The binder covers the face of a β-sheet, and the loops around it, on a Gnk2-homologous domain of Arabidopsis thaliana cysteine-rich receptor-like protein kinase 25. It is a 66-residue minibinder that lays two helices across this surface.

Target sequence: IRPGVFLTNKQNITENQVSRFNESLPALLIDVAVKAALSSRKFATEKANFTVFQTIYSLVQCTPDLTNQDCESCLRQVINYLPRCCDRSVGGRVIAPSCSFRYELYPF

Starting binder: MSEEEKEEIEKQLKAIQENIKILEDILDGGVEDEEEYEYIKEMLKTYLKKLRGHEEELIEELEKDQ

Backbone model:
Amino acid sequence: IRPGVFLTNKQNITENQVSRFNESLPALLIDVAVKAALSSRKFATEKANFTVFQTIYSLVQCTPDLTNQDCESCLRQVINYLPRCCDRSVGGRVIAPSCSFRYELYPF
Amino acid sequence: MSEEEKEEIEKQLKAIQENIKILEDILDGGVEDEEEYEYIKEMLKTYLKKLRGHEEELIEELEKDQ
């Protein structure tokens, strides 16, 4: 079942960095999801150094009706969609009814 | 409110408005796949309604600070 709408950047991570990216991106998104779920606005941004030349920037949000627990659950669900929505992409976004994430290799 | 909180609200509002625009574009352009179109159309309308409500709340917060 599809959790929402997704958009991806057509550009992909270079082949020799894909394994590292597949470890770094989900870890960053989970960290920022926990931060957002604990925040009063259910919104957070975070960045992580990926290589000496590349930083991953992330943004997540939940709608204000969600509890801390429901926000974290919603975000974890959409983040698990990464292999389907955003495989190797340098940028991606999933928009679900109650939460969303976005990541890029540039600040936004 | 503080400048720091105002900047956070503005950042959040920008993110919501971008998602609204994406959903509006999809609904305006349509999806030709019959089965997926109906499911997606109703889901997107639900998302959009929630996002527009949240947008309005954030705009009101910013206006109260003036």

All structures and binding outcomes here are computed predictions, untested by experiment. Each candidate is built on the template, the best design so far. Changes are always in the binder, and the partners that its residues touch are always in the target.

## Candidate 1

Ile22Leu, His54Ile and Glu61Tyr come together. Ile22 lies against target Leu7, Arg93 and Ile95, His54 rests on Pro64, and Glu61 forms a salt bridge with Arg41. The set is predicted to destabilize the complex and is dropped. Ile54 adds Thr63, but Leu22 keeps only Leu7 and Tyr61 has no lasting partner. Binder Glu5 and Glu18 also lose bridges to Arg41 and Arg93, respectively, so weaker charge pairing is a likely cause.

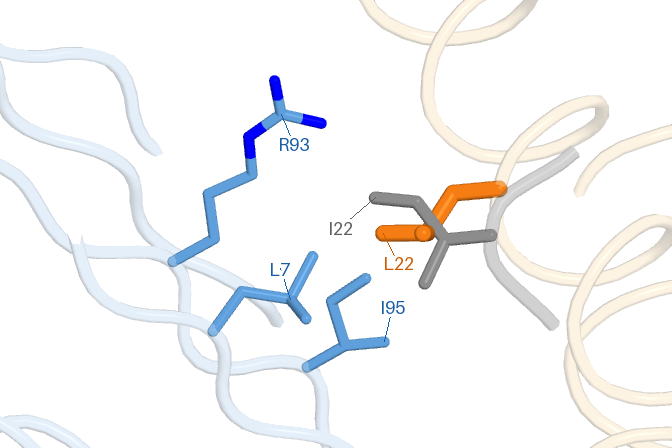
Ile22Leu, with the old side chain gray, the new one orange, and target Leu7, Arg93 and Ile95 blue. Each close-up shows one of several predicted models, with close polar atoms joined by dashes; the discussion ignores those that don't recur across predictions.

## Candidate 2

Glu8Phe replaces a residue resting on target Phe43, and Met43Val one that grazes Gly4. Predicted stability is essentially unchanged, so the template stays. Phe8 now covers Arg41 as well, and binder Val43 brushes Pro97, without evident benefit.

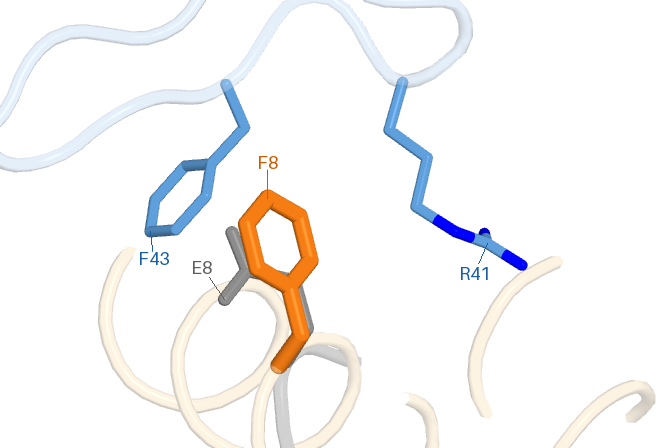
Glu8Phe beside target Arg41 and Phe43.

## Candidate 3

Glu8Gln alters the same Phe43 contact, while Tyr47Leu removes a ring that lies on target Gly4, Ala96 and Pro97 and hydrogen-bonds to the Pro3 backbone. The prediction is a destabilized complex, and neither is kept. Gln8 only skims Phe43, and Leu47 retains just Ala96 and Pro97. Leucine probably cannot replace tyrosine's reach and hydroxyl.

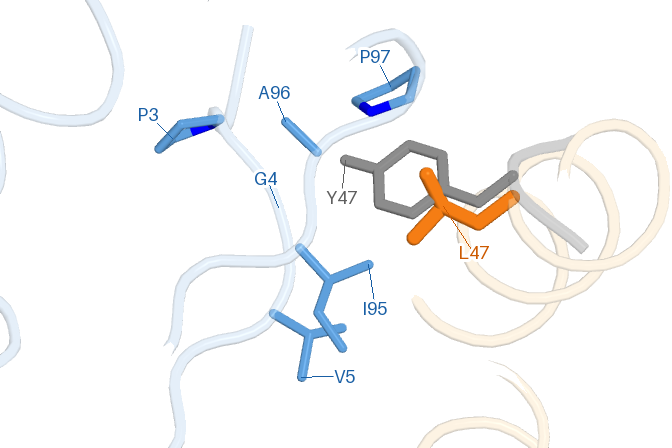
Tyr47Leu among target Pro3, Gly4, Ala96 and Pro97.

## Candidate 4

Glu8Phe returns over target Phe43, now with Leu58Ile at the fringe of Arg41. This pair is predicted to stabilize the complex and enters the template. Phe8 covers Arg41 and Phe43, while Ile58 stays peripheral. Binder Gln12 gains a hydrogen bond to Arg41, and Lys11 one to the Phe108 backbone. An aromatic ring suits flat arginine and phenylalanine surfaces, but candidate 2 also carried it, so it cannot take sole credit.

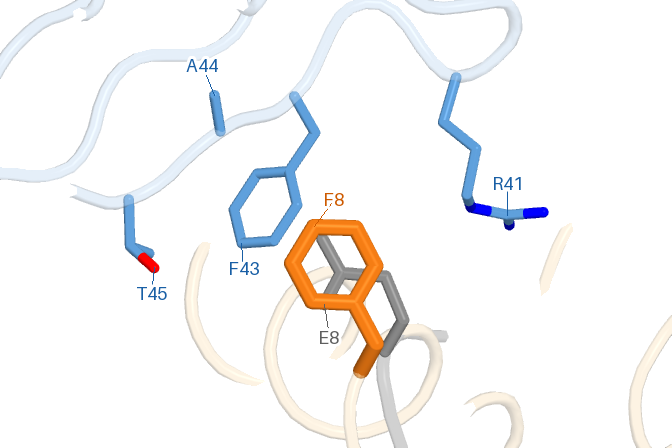
Glu8Phe with target Arg41, Phe43, Ala44 and Thr45.

## Candidate 5

Ile9Gln and Glu61Trp change two partners of target Arg41, one packing against it and one pairing with its charge. Together they destabilize the modelled complex and are discarded. Gln9 keeps its contact, but Trp61 hardly reaches the arginine, making the lost salt bridge a plausible cost.

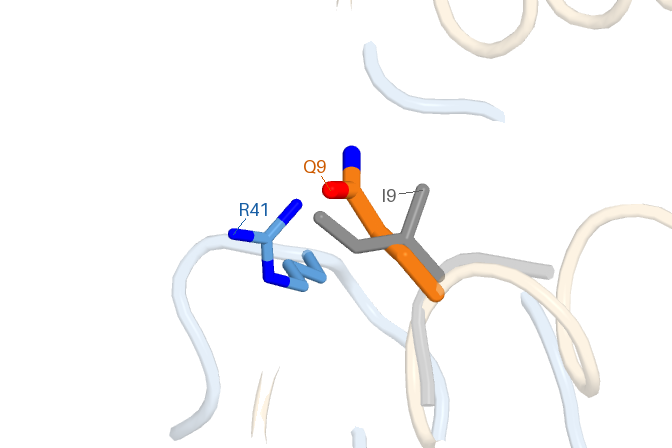
Ile9Gln next to target Arg41.

## Candidate 6

Asn19Gly joins Ile22Leu, Tyr47Leu and Glu61Trp. In the template, Asn19 hydrogen-bonds to target Ser100 and touches Ile95, Ile22 meets Leu7, Arg93 and Ile95, Tyr47 lies along Ile95 to Pro97, and Glu61 pairs with Arg41. A large destabilization is predicted, and the template stands. The binder cannot be placed reliably, so no new contacts can be read. Perhaps too many supports go at once.

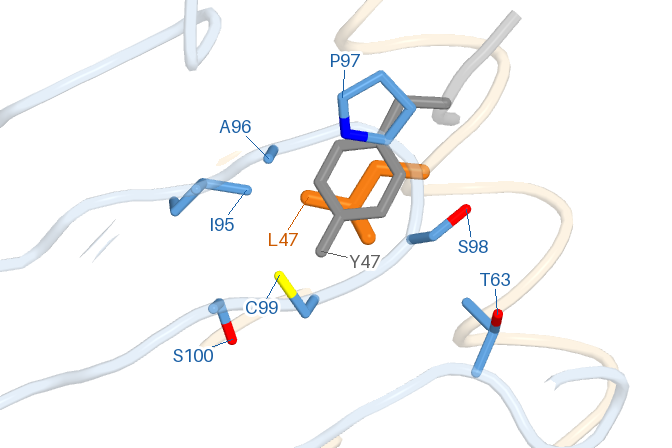
Tyr47Leu with target Thr63 and Ile95 through Ser100.

## Candidate 7

Gln12Asn shortens a side chain that lies on target Phe43 and hydrogen-bonds to both backbone and side chain of Arg41, while Ile16Thr alters a glancing contact with Gln61. The changes are predicted to destabilize the complex and are left behind. Thr16 gains a hydrogen bond to Gln61, but Asn12 loses the backbone bond, suggesting that glutamine's length matters.

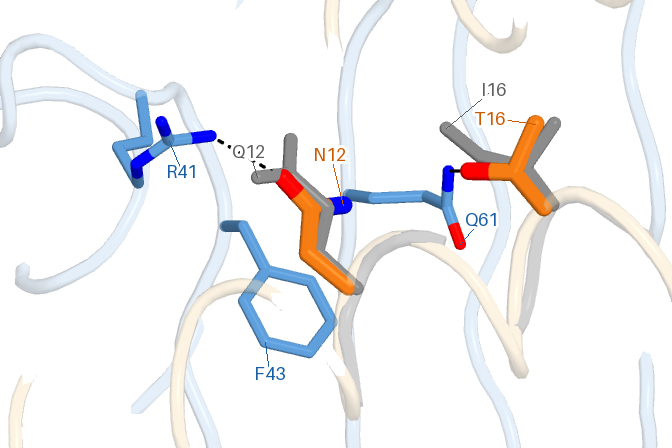
Gln12Asn and Ile16Thr near target Arg41, Phe43 and Gln61.

## Candidate 8

Asn19His, Ile22Val and Leu23Val rework the stretch of the first helix that meets target Val5, Leu7, Arg93, Ile95 and Ser100. The computed effect is destabilizing, so none is retained. His19 hydrogen-bonds to Gln61 and Ser100, but both valines make only faint contact. Thinner packing may outweigh the added bond.

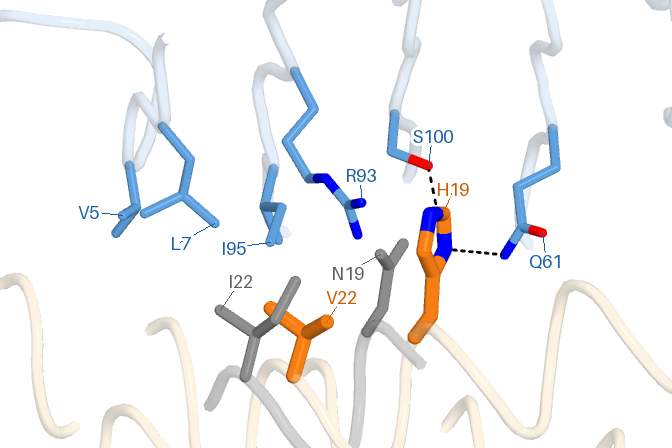
Asn19His and Ile22Val facing target Leu7, Gln61, Arg93, Ile95 and Ser100.

## Candidate 9

Ile9Val trims a contact with target Arg41, and Asn19Asp puts a charge on the residue touching Ile95 and Ser100. They are predicted to stabilize the complex slightly, and both carry forward. Val9 still meets Arg41, while Asp19 keeps its partners and adds a hydrogen bond to Gln61. A carboxylate plausibly suits these donors, with target Arg93 nearby.

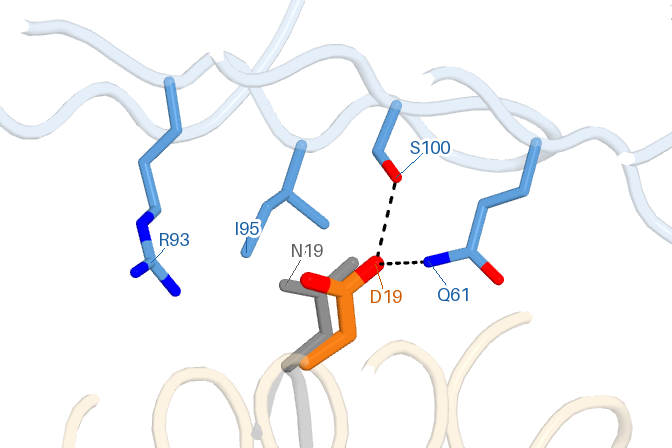
Asn19Asp among target Gln61, Arg93, Ile95 and Ser100.

## Candidate 10

The changes are Ile16Val, Leu23Ala, Met43Val and Glu57Lys. Ile16 grazes target Gln61, Leu23 touches Ile95, Met43 rests on Pro97, and Glu57 has no regular partner. The combination stabilizes the predicted complex and becomes the template. Val43 fits against Gly4, Ala96 and Pro97, Val16 stays marginal, and Ala23 and Lys57 hold no contact. Binder Asp19 gains a salt bridge to Arg93. Smaller side chains may let the helices settle closer, though Met43Val brought no gain as part of candidate 2.

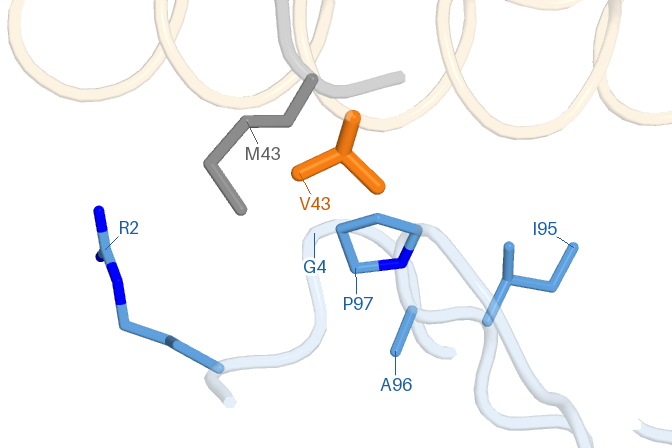
Met43Val against target Gly4, Ala96 and Pro97.

## Candidate 11

Phe8Val and Lys11Asn alter first-helix contacts with target Arg41, Phe43, Thr45 and Phe108, while Tyr39Trp and Thr46Val alter second-helix contacts with Arg2, Gly4 and Pro97. The modelled complex is about as stable as before, and the template is kept. Val8 and Asn11 both touch Phe43, Val46 holds Pro97, and Trp39 bonds to the backbone of Pro3 instead of Arg2. The contacts do not explain why the losses cost so little.

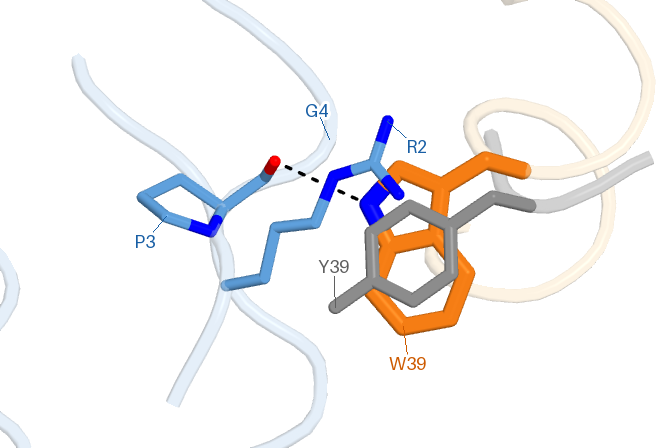
Tyr39Trp beside target Arg2, Pro3 and Gly4.

## Candidate 12

Glu36Asp shortens the salt-bridge partner of target Arg2, Ile40Lys replaces a residue on Gly4, and Lys64Ala one with no persistent contact. The predicted effect is neutral, and none is adopted. Asp36 and Lys40 keep the same partners and Ala64 remains free, which probably explains the tolerance.

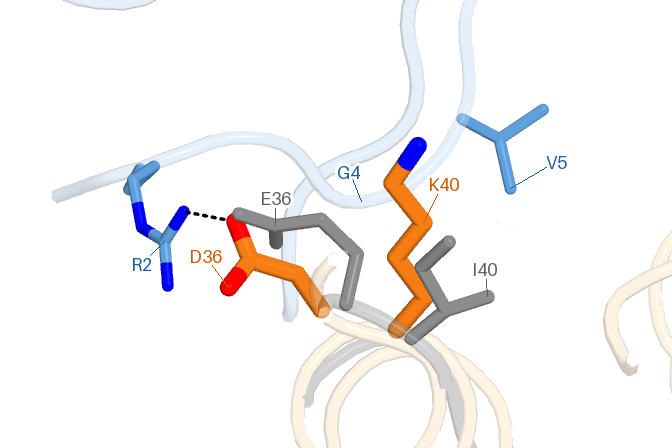
Ile40Lys and Glu36Asp near target Arg2, Gly4 and Val5.

## Candidate 13

Ile22Gln, Val43Thr and Leu44Tyr each introduce a polar group. Ile22 touches target Leu7 and Arg93, Val43 sits on Gly4, Ala96 and Pro97, and Leu44 meets Val5. This trio is predicted to destabilize the complex and is set aside. Gln22 trades Arg93 for Ile95, Thr43 keeps only Pro97, and Tyr44 leaves Val5 to bond with the Gly4 and Ile95 backbones. The new bonds seemingly fail to repay the disturbed nonpolar packing.

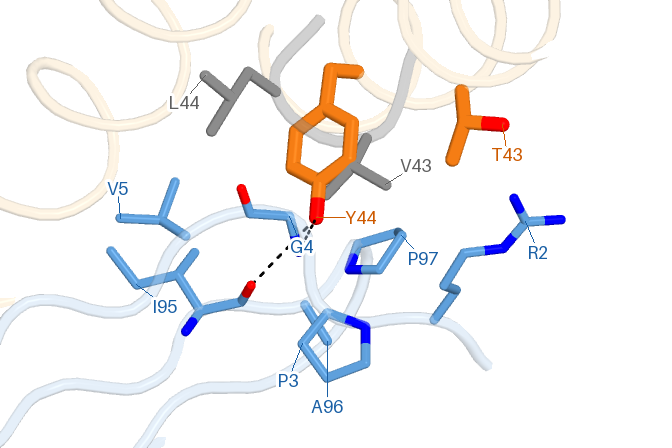
Leu44Tyr and Val43Thr with target Gly4, Val5, Ile95, Ala96 and Pro97.

## Candidate 14

Lys11Tyr replaces a residue touching target Thr45 and bonded to the Phe108 backbone. Val16Gln and Leu51Gln change light contacts with Gln61 and Thr63. The complex is strongly destabilized in the prediction, so the template holds. Yet Tyr11 keeps the bond and spreads over Phe43, Thr45, Leu59 and Phe108, Gln51 meets Thr63, and Gln16 still skims Gln61. Binder Ala15 loses its backbone bond to Gln61, and the glutamines may be costly to bury, but the contacts hardly explain so large a drop.

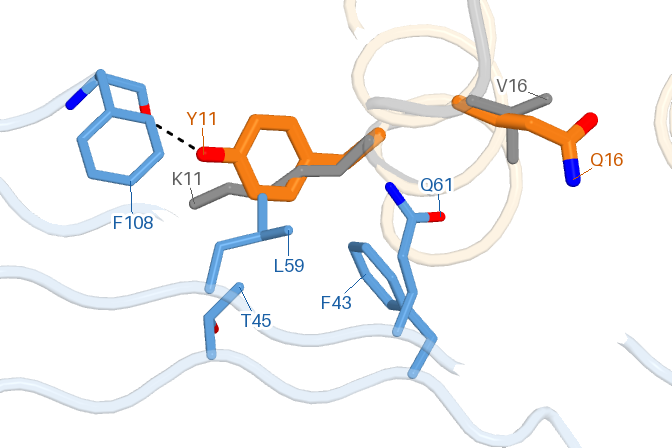
Lys11Tyr and Val16Gln by target Phe43, Thr45, Leu59, Gln61 and Phe108.

## Candidate 15

Glu18Asp shortens the acid bridging target Arg93 and Arg102, Ile22Val trims a contact with Leu7 and Arg93, and Val31Ile changes a loop residue with no regular partner. A slight stabilization is predicted, and all three are kept. Asp18 holds both bridges, Val22 touches only lightly, and Ile31 remains free, so the contacts offer no clear reason.

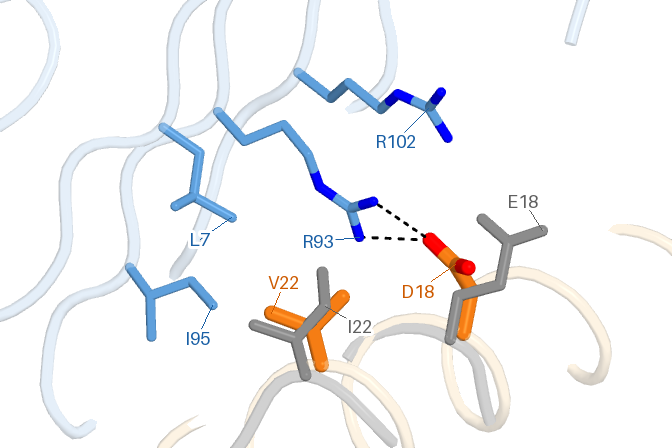
Ile22Val and Glu18Asp facing target Leu7, Arg93, Ile95 and Arg102.

## The resulting design

Candidate 15 is the best overall, with a confidently modelled interface and a complex predicted to be far more stable than the starting one. It carries Glu8Phe, Ile9Val, Ile16Val, Glu18Asp, Asn19Asp, Ile22Val, Leu23Ala, Val31Ile, Met43Val, Glu57Lys and Leu58Ile.

Final binder: MSEEEKEFVEKQLKAVQDDIKVAEDILDGGIEDEEEYEYIKEVLKTYLKKLRGHEEKIIEELEKDQ

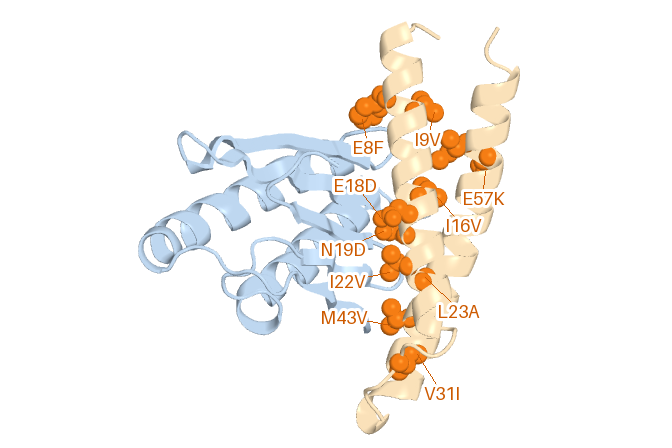
The final complex, with the target pale blue, the binder pale orange, and side chains that differ from the start as orange spheres.

## What this target wants

Because the changes came in groups, preferences at single positions are inferences. The predictions favor acids facing the target's arginines: binder position 18 at Arg93 and Arg102, 19 at Arg93, 36 at Arg2 and 61 at Arg41. Around target Arg41 and Phe43, they favor glutamine at 12 and nonpolar residues at 8 and 9, though a ring at 8 appears optional.

On the second helix, they favor tyrosine at 47 along target Ile95 to Ser100, a compact valine at 43 against Gly4, Ala96 and Pro97, and leucine at 44 on Val5. Small nonpolar residues suffice at binder positions 16, 22 and 23.

The predictions argue against aromatics at 61, leucine at 47 or 22, a shorter side chain at 12, and polar replacements at 9, 16, 22, 43, 44 or 51, all seen only in destabilizing sets. They favor preserving charge pairs and snug nonpolar packing over simply adding hydrogen bonds.